# A nanobody against guanine deaminase, mutation by mutation

The starting design is a 120-residue nanobody modelled against a strand of bacterial guanine deaminase and its neighbouring loops and helices.

Target sequence: MRSDTEYLRLAVEIATESRASGNHPFGALLVGPEGDVLISSGNTYAQDRGVGHAEANVARAAAQQYDPTFLERCTMVTSVEPCCMCAGACYWAGIGTVVYGLSERRLAELTGDNPENLTLDLSCHQVFAAGRRHVAIRGPIPELEEEIVNDHKDFW

Starting design: EVQLLESGGGEVQPGGSLRLSCAASGFTVSKAIMSWYRQAPGKQREWVSEILSSGLTDYAESVKGRFTISRDNAKNTLYLQMSSLRAEDTAVYYCAKGIQYDDPDPTRHWGQGTLVTVKP

Folding the sequences together gives this model.
């Protein structure tokens, strides 16, 4: 079974491909309870604009394919901490665990005032804490910071 | 239309080997997350192995070191090389395609399965 770091590197590869295709450098996965990767997505800003987040895309597809009791045993692995919109999508889909590499606060330092990423200052930790269902969170994962930041360098 | 067609199943003695194939159409195998699953009589379907679009592979602990997943991009075909087979490997083996967000049909796609029987 892959480690959190190994799954995150795949999410980073998706982020790199997302950037290369004219979208924002973000990638996310849905990982099943056996460790299989069920769903993947990059950012889709070019088509969906501000709501085309990698995590939102994965959560929507997950909800369409699997019921919440299965998704409770699944993990979303995403290159950057989900914003409050994506945290809400994960919660409503019923996804039980979120693993992220780079914090949203660290991302905000990289993006500055870029109008395509004016982040809401409401963390996924706060969103999940407000819910009636528990969502486990693992992150940030500092050993991957340089790899993730590299896709954002000179992008914003 | 996505189609997955497994072949290569059969009967084998303990310790034997088999190679399963999954011929794919309607998409490019090298651009997808491809997996093998199996279902033994009376049991739930379980994950066996996967190969990611990047070429990275992973295996269930029960088969690690004995099974090898691979693909042939020219033939658009996924493979599972099984060796050191045991009675508990007896199952119907299924090929599966992972979901990508922008797939025209964003459902998990399965083959019809191929039976592997390891004789006692």
């Amino acid at each position: 079974m892959r480690s959190d770091t190994e799954y995150l590197r795949l999410a980073v590869e998706i982020a790199t491909e997302s950037r290369a295709s004219g979208n924002h450098p973000f990638g996310a996965l849905l990982v099943g309870p056996e460790g299989d990767v069920l769903i993947s997505s990059g950012n889709t800003y070019a088509q969906d604009r501000g709501v085309g987040h990698a995590e939102a895309n994965v959560a929507r597809a997950a909800a369409q394919q699997y019921d919440p009791t299965f998704l409770e045993r699944c993990t979303m692995v995403t290159s950057v901490e989900p914003c409050c919109m994506c945290a809400g999508a994960c919660y409503w889909a019923g996804i039980g665990t979120v693993v992220y590499g780079l914090s949203e606060r660290r991302l905000a330092e990289l993006t500055g005032d870029n109008p395509e990423n004016l982040t809401l200052d409401l963390s996924c930790h706060q969103v999940f804490a407000a819910g009636r269902r528990h969502v486990a969170i693992r992150g940030p994962i500092p050993e991957l910071e340089e790899e993730i930041v590299n896709d954002h360098k000179d992008f914003w | 239309e996505v189609q997955l067609l497994e072949s290569g199943g059969g009967e084998v003695q303990p310790g034997g080997s088999l190679r399963l194939s999954c011929a794919a159409s309607g998409f490019t195998v090298s651009k997808a997350i491809m997996s093998w699953y199996r279902q033994a009589p009376g049991k739930q379907r379980e994950w066996v192995s996967e190969i990611l679009s990047s070429g990275l592979t992973d295996y269930a602990e029960s088969v690690k070191g004995r099974f090898t997943i691979s693909r042939d991009n020219a033939k658009n075909t996924l493979y599972l090389q099984m060796s050191s087979l045991r009675a508990e490997d007896t199952a119907v083996y299924y090929c599966a395609k992972g979901i990508q967000y922008d797939d025209p049909d964003p459902t998990r796609h399965w083959g019809q399965g191929t039976l592997v029987t390891v004789k006692p």

Numbering runs sequentially along each chain, without an antibody scheme. In the binder's CDR3, I99 and Y101 form backbone hydrogen bonds with the target strand spanning L38 to S40. Binder I33, E50 and L52 gather around target V37, and E50 forms a salt bridge with target R2. The binder's framework residues Y37 and W47 meet the target loop carrying E34 and D36.

All structures and effects on binding here are computed, not measured. Each candidate is compared with the working design, the best one so far.

## Y101L + P106D

Q: Does the Y101L + P106D candidate bind less well than the starting design?

A: Yes, it is predicted to bind less well. In CDR3, Y101 lay against target T44 and N57, while P106 only grazed target Q65. The candidate cannot be placed reliably, and neither mutation can be blamed alone.

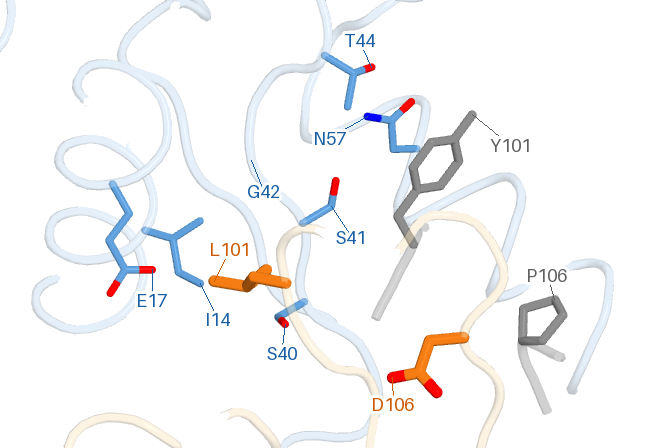
Y101L + P106D laid onto the earlier pose near target S40, T44 and N57, with old side chains gray, new ones orange and target residues blue. In every panel, a dashed line is a polar contact in that particular model; the text counts only contacts that most of the models share.

## S54N

Q: Is S54N bad news for binding?

A: No, predicted binding rises sharply. The CDR2 serine hardly reached target E13, whereas asparagine rests against this helix residue and hydrogen-bonds to it. The longer amide plausibly suits the carboxylate. S54N joins the working design.

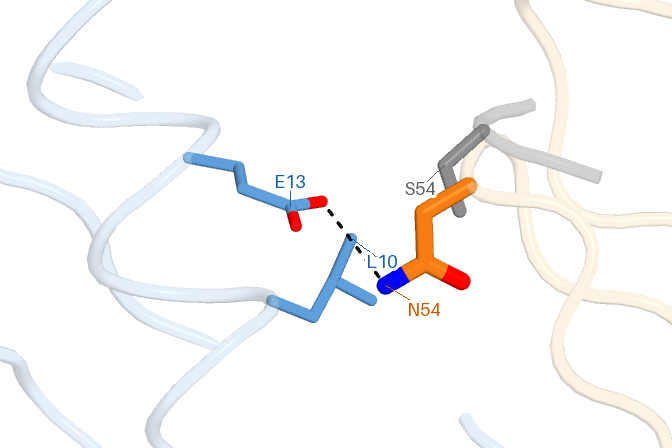
S54N beside target L10 and E13.

## L52I

Q: In which direction does L52I push binding?

A: Downward, in the prediction. Leucine in CDR2 touched target R2, L10 and V37; isoleucine keeps only L10. Branching nearer the backbone probably fits this patch less well. Binder D102 also loses its contacts with target S41 and G42.

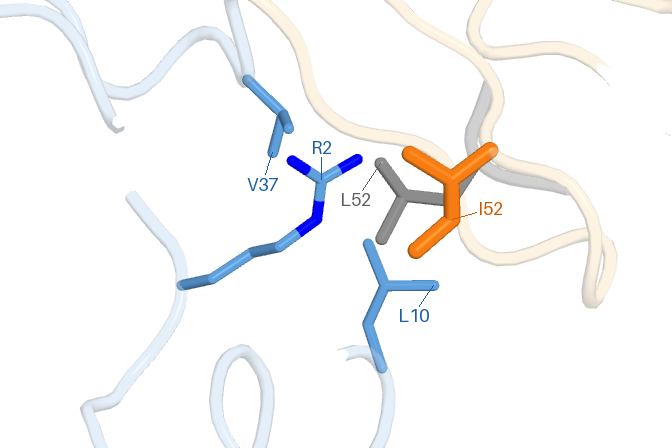
L52I among target R2, L10 and V37.

## L52P

Q: How would L52P change engagement with the target?

A: It greatly weakens predicted engagement. No dependable pose emerges. Proline probably cannot span target R2, L10 and V37 as leucine does, and may distort CDR2.

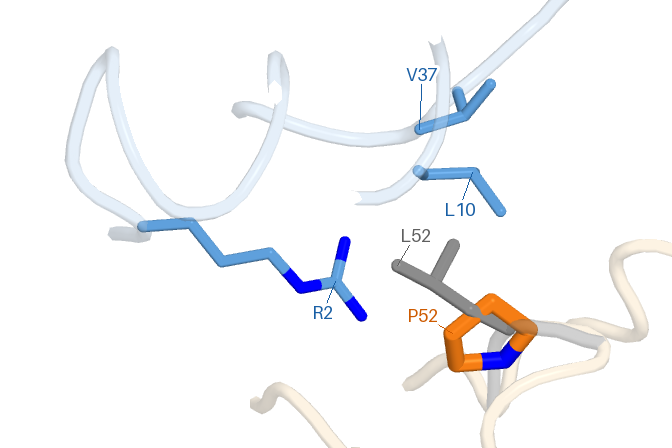
L52P laid onto the earlier pose by target R2, L10 and V37.

## S53R

Q: Does S53R hurt binding?

A: Yes, computed binding suffers. The CDR2 serine brushed target L10, while arginine forms salt bridges with target E13 and E17. However, binder I99 loses its backbone hydrogen bond to target L38, which may outweigh the new charge pairing.

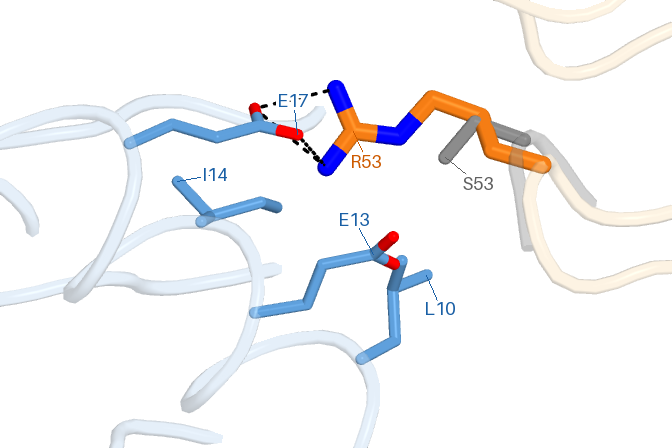
S53R near target L10, E13 and E17.

## N54L

Q: Does the N54L candidate bind less well than the working design?

A: Yes, far less well, by prediction. Leucine lies against target R9, L10 and E13, and binder I33 gains contact with L10, but the hydrogen bond to E13 disappears. A nonpolar group seems a poor replacement for the amide beside this charge.

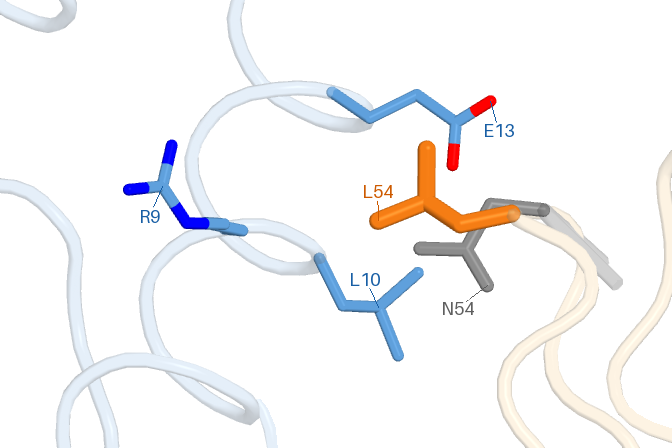
N54L against target R9, L10 and E13.

## N54G

Q: Is N54G bad news for binding?

A: Yes, expected binding suffers badly. Lacking a side chain, glycine scarcely meets target E13. Losing both the packing and the hydrogen bond is the likely cost.

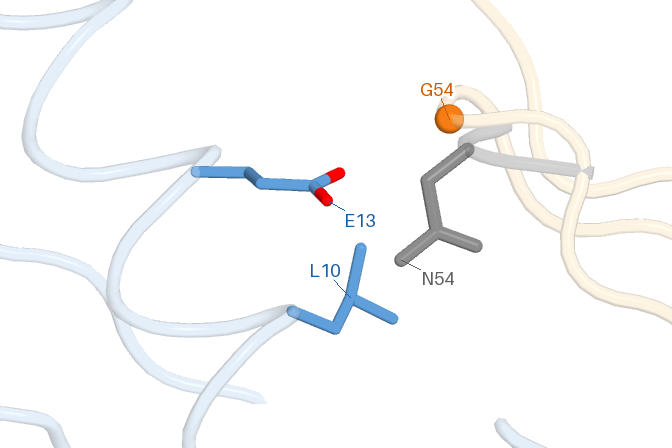
N54G beside target L10 and E13.

## T57I + D102Q

Q: In which direction does T57I + D102Q push binding?

A: Upward, as modelled. CDR2 position 57 only skims target R2 with either residue. In CDR3, D102 touched target S41 and hydrogen-bonded to the G42 backbone; glutamine instead rests on target T44. Binder E50 gains a backbone hydrogen bond to target R2. The credit cannot be divided, and both mutations are carried forward.

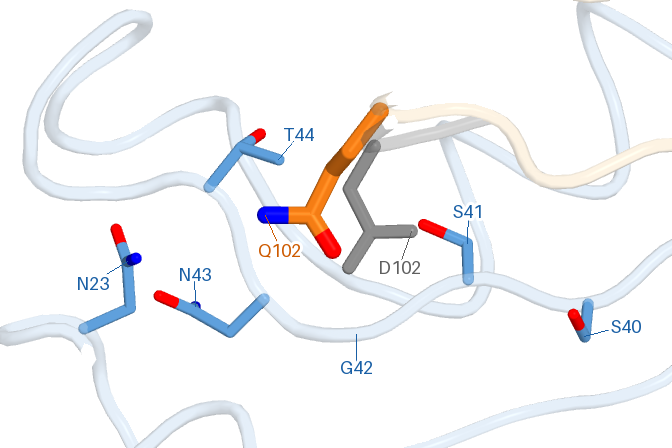
D102Q near target S41, G42 and T44.

## N54S

Q: How would N54S change engagement with the target?

A: It weakens modelled engagement considerably. Asparagine here nestles against target L10 and E13, while serine hardly reaches E13, suggesting that length matters. Binder E50 also loses its backbone bond to target R2, and binder L56 leaves target E6, although binder R108 gains a hydrogen bond to target Y66.

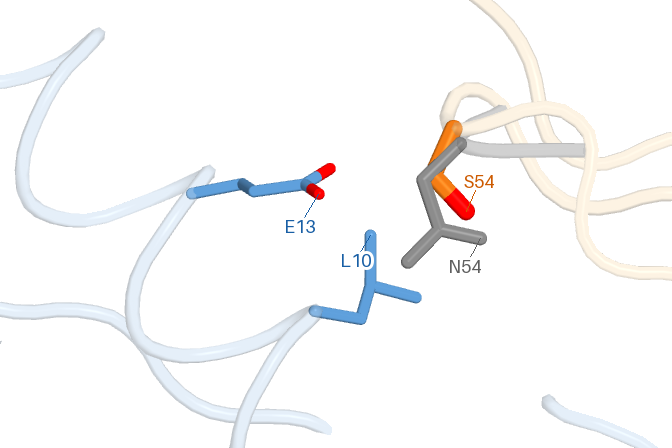
N54S next to target L10 and E13.

## I33M + Q100Y

Q: Does I33M + Q100Y hurt binding?

A: Yes, predicted binding drops steeply. I33 in CDR1 sat against the nonpolar target residues L10 and V37, and Q100 in CDR3 grazed target S40. With no trustworthy pose, the contacts cannot say which mutation is responsible.

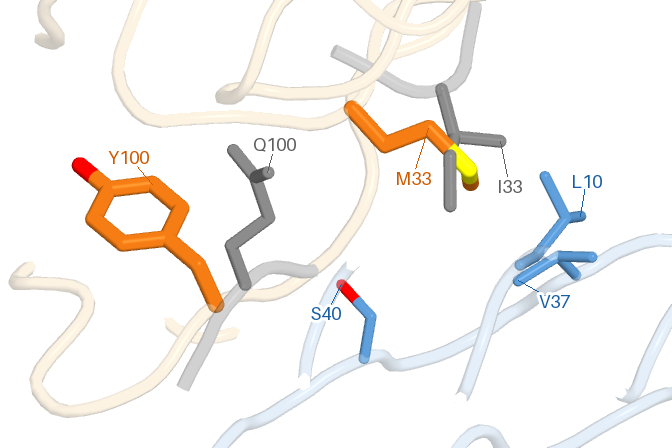
I33M + Q100Y with target L10, V37 and S40.

## I57L + R108Y

Q: Does the I57L + R108Y candidate bind less well than the working design?

A: Yes, it is computed to bind far less well. Binder position 57 loses its faint touch on target R2. In CDR3, R108 skimmed target L38 and Y66, whereas tyrosine presses on D36 and L38. The pose shifts: CDR2 gains contact with target E17, but binder I33 leaves target V37, and binder W47 trades packing on target E34 and D36 for R2. That rearrangement may explain the loss.

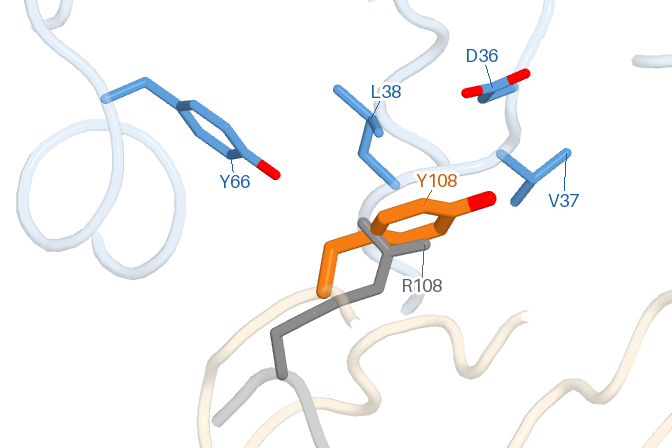
R108Y near target D36, L38 and Y66.

## Y101N

Q: Is Y101N bad news for binding?

A: Yes, predicted binding suffers heavily. Tyrosine paired its backbone with target S40 and covered S41, T44 and N57. The candidate's placement is uncertain, but small, polar asparagine may support that packing poorly.

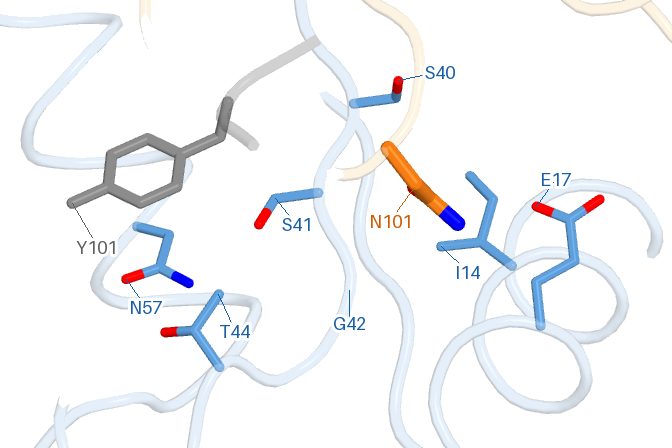
Y101N laid onto the earlier pose near target S40, S41, T44 and N57.

## L52F + Y101R

Q: In which direction does L52F + Y101R push binding?

A: Far downward, by computation. Phenylalanine adds bulk where leucine fitted among target R2, L10 and V37, and arginine brings charge to the strand around target S40. Either could be disruptive, and there is no reliable pose to inspect.

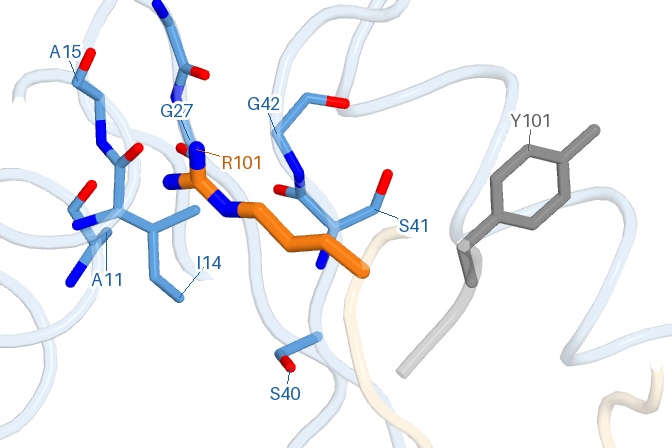
Y101R laid onto the earlier pose near target I14, F26 and S40.

## G98K + Y101K

Q: How would G98K + Y101K change engagement with the target?

A: Engagement is expected to be much weaker. Long, charged lysines replace a CDR3 glycine that brushed target L38 and the tyrosine paired with target S40. They may upset the strand pairing, though the new contacts cannot be resolved.

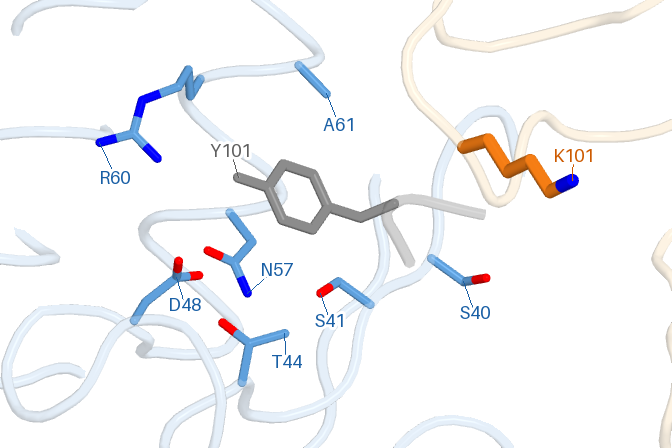
Y101K laid onto the earlier pose near target T44, N57 and R60.

## L56S

Q: Does L56S hurt binding?

A: No, it is predicted to help. The CDR2 leucine leaned on target E6. Serine gives that up, keeps the backbone hydrogen bond to target R2 and adds one from its side chain. A hydroxyl seems to suit this charged spot, even though binder E50 loses its backbone bond to R2. L56S joins the working design.

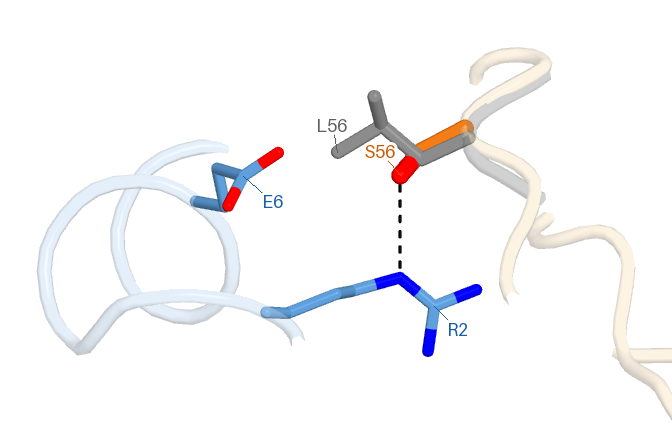
L56S with target R2 and E6.

## S53G + Q100I

Q: Does the S53G + Q100I candidate bind less well than the working design?

A: Yes, far less well in the prediction. Binder position 53 loses its light touch on target L10, while position 100 still only grazes target S40. Binder S56 loses its backbone bond to target R2, and binder E46 approaches the like-charged target E34. Glycine may loosen CDR2, but it is not tested alone.

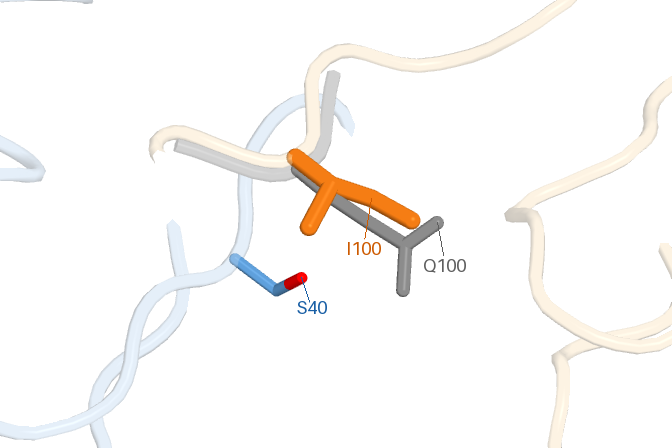
Q100I beside target S40.

## N54S + Y101V

Q: Is N54S + Y101V bad news for binding?

A: No, predicted binding is about the same. Serine loses the hydrogen bond to target E13. Valine keeps the backbone pairing with target S40 and contact with S41 and N57, but gives up T44 and a hydrogen bond to R60. Binder L52 and S56 also lose contacts with target R2. These losses do not explain the even result, especially as N54S alone was costly earlier. The working design is unchanged.

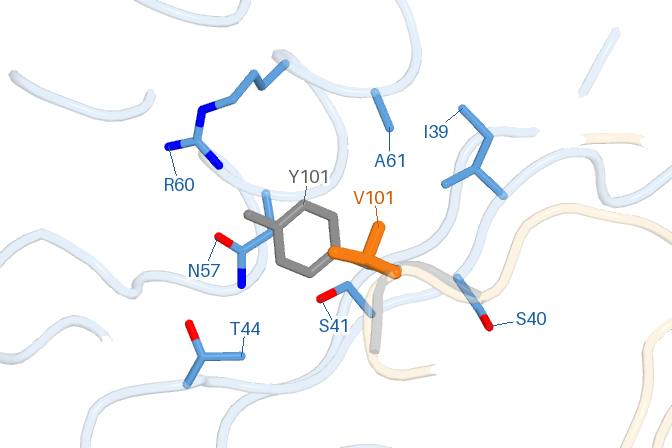
Y101V near target S40, S41, N57 and R60.

## Q100I

Q: In which direction does Q100I push binding?

A: Downward, as computed, though less steeply than when paired with S53G. Both glutamine and isoleucine scarcely meet target S40, so the contacts offer no explanation.

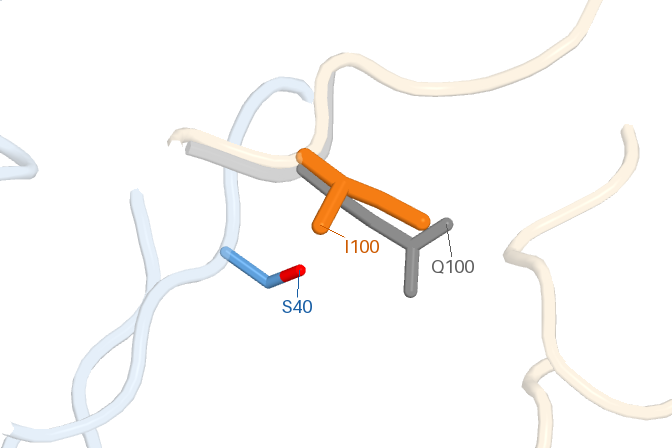
Q100I next to target S40.

## What this target wants from a binder

The best design overall carries S54N + L56S + T57I + D102Q. It is predicted to bind far better than the start, with a confidently modelled interface.

Final design: EVQLLESGGGEVQPGGSLRLSCAASGFTVSKAIMSWYRQAPGKQREWVSEILSNGSIDYAESVKGRFTISRDNAKNTLYLQMSSLRAEDTAVYYCAKGIQYQDPDPTRHWGQGTLVTVKP

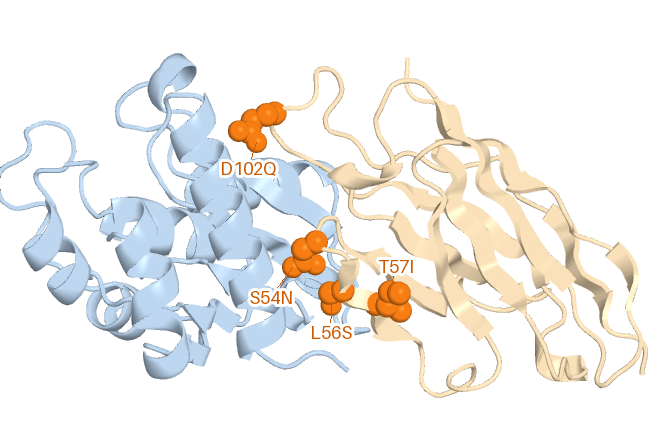
The final complex, with the target pale blue, the binder pale orange and side chains that differ from the start as orange spheres.

The predictions favor a CDR3 that pairs with target L38 and S40 through the backbones of binder I99 and Y101. Tyrosine is the best-supported choice at 101, with valine tolerated alongside N54S. Around target V37 they favor nonpolar I33 and L52, while binder Y37 and W47 hold the target's acidic loop.

Charged target residues appear to prefer polar partners: binder N54 for target E13, and binder E50, S56 and D58 for target R2. Binder I57 and Q102 are favored as a pair, and S53 and Q100 are worth keeping despite their sparse contacts.

The predictions argue against isoleucine or proline at binder position 52, and against leucine, glycine or a lone return to serine at 54. Asparagine at 101 also fares poorly, as do the combinations placing leucine, arginine or lysine there. New contacts, even salt bridges, are not favored when they come at the expense of the strand pairing or the established pose.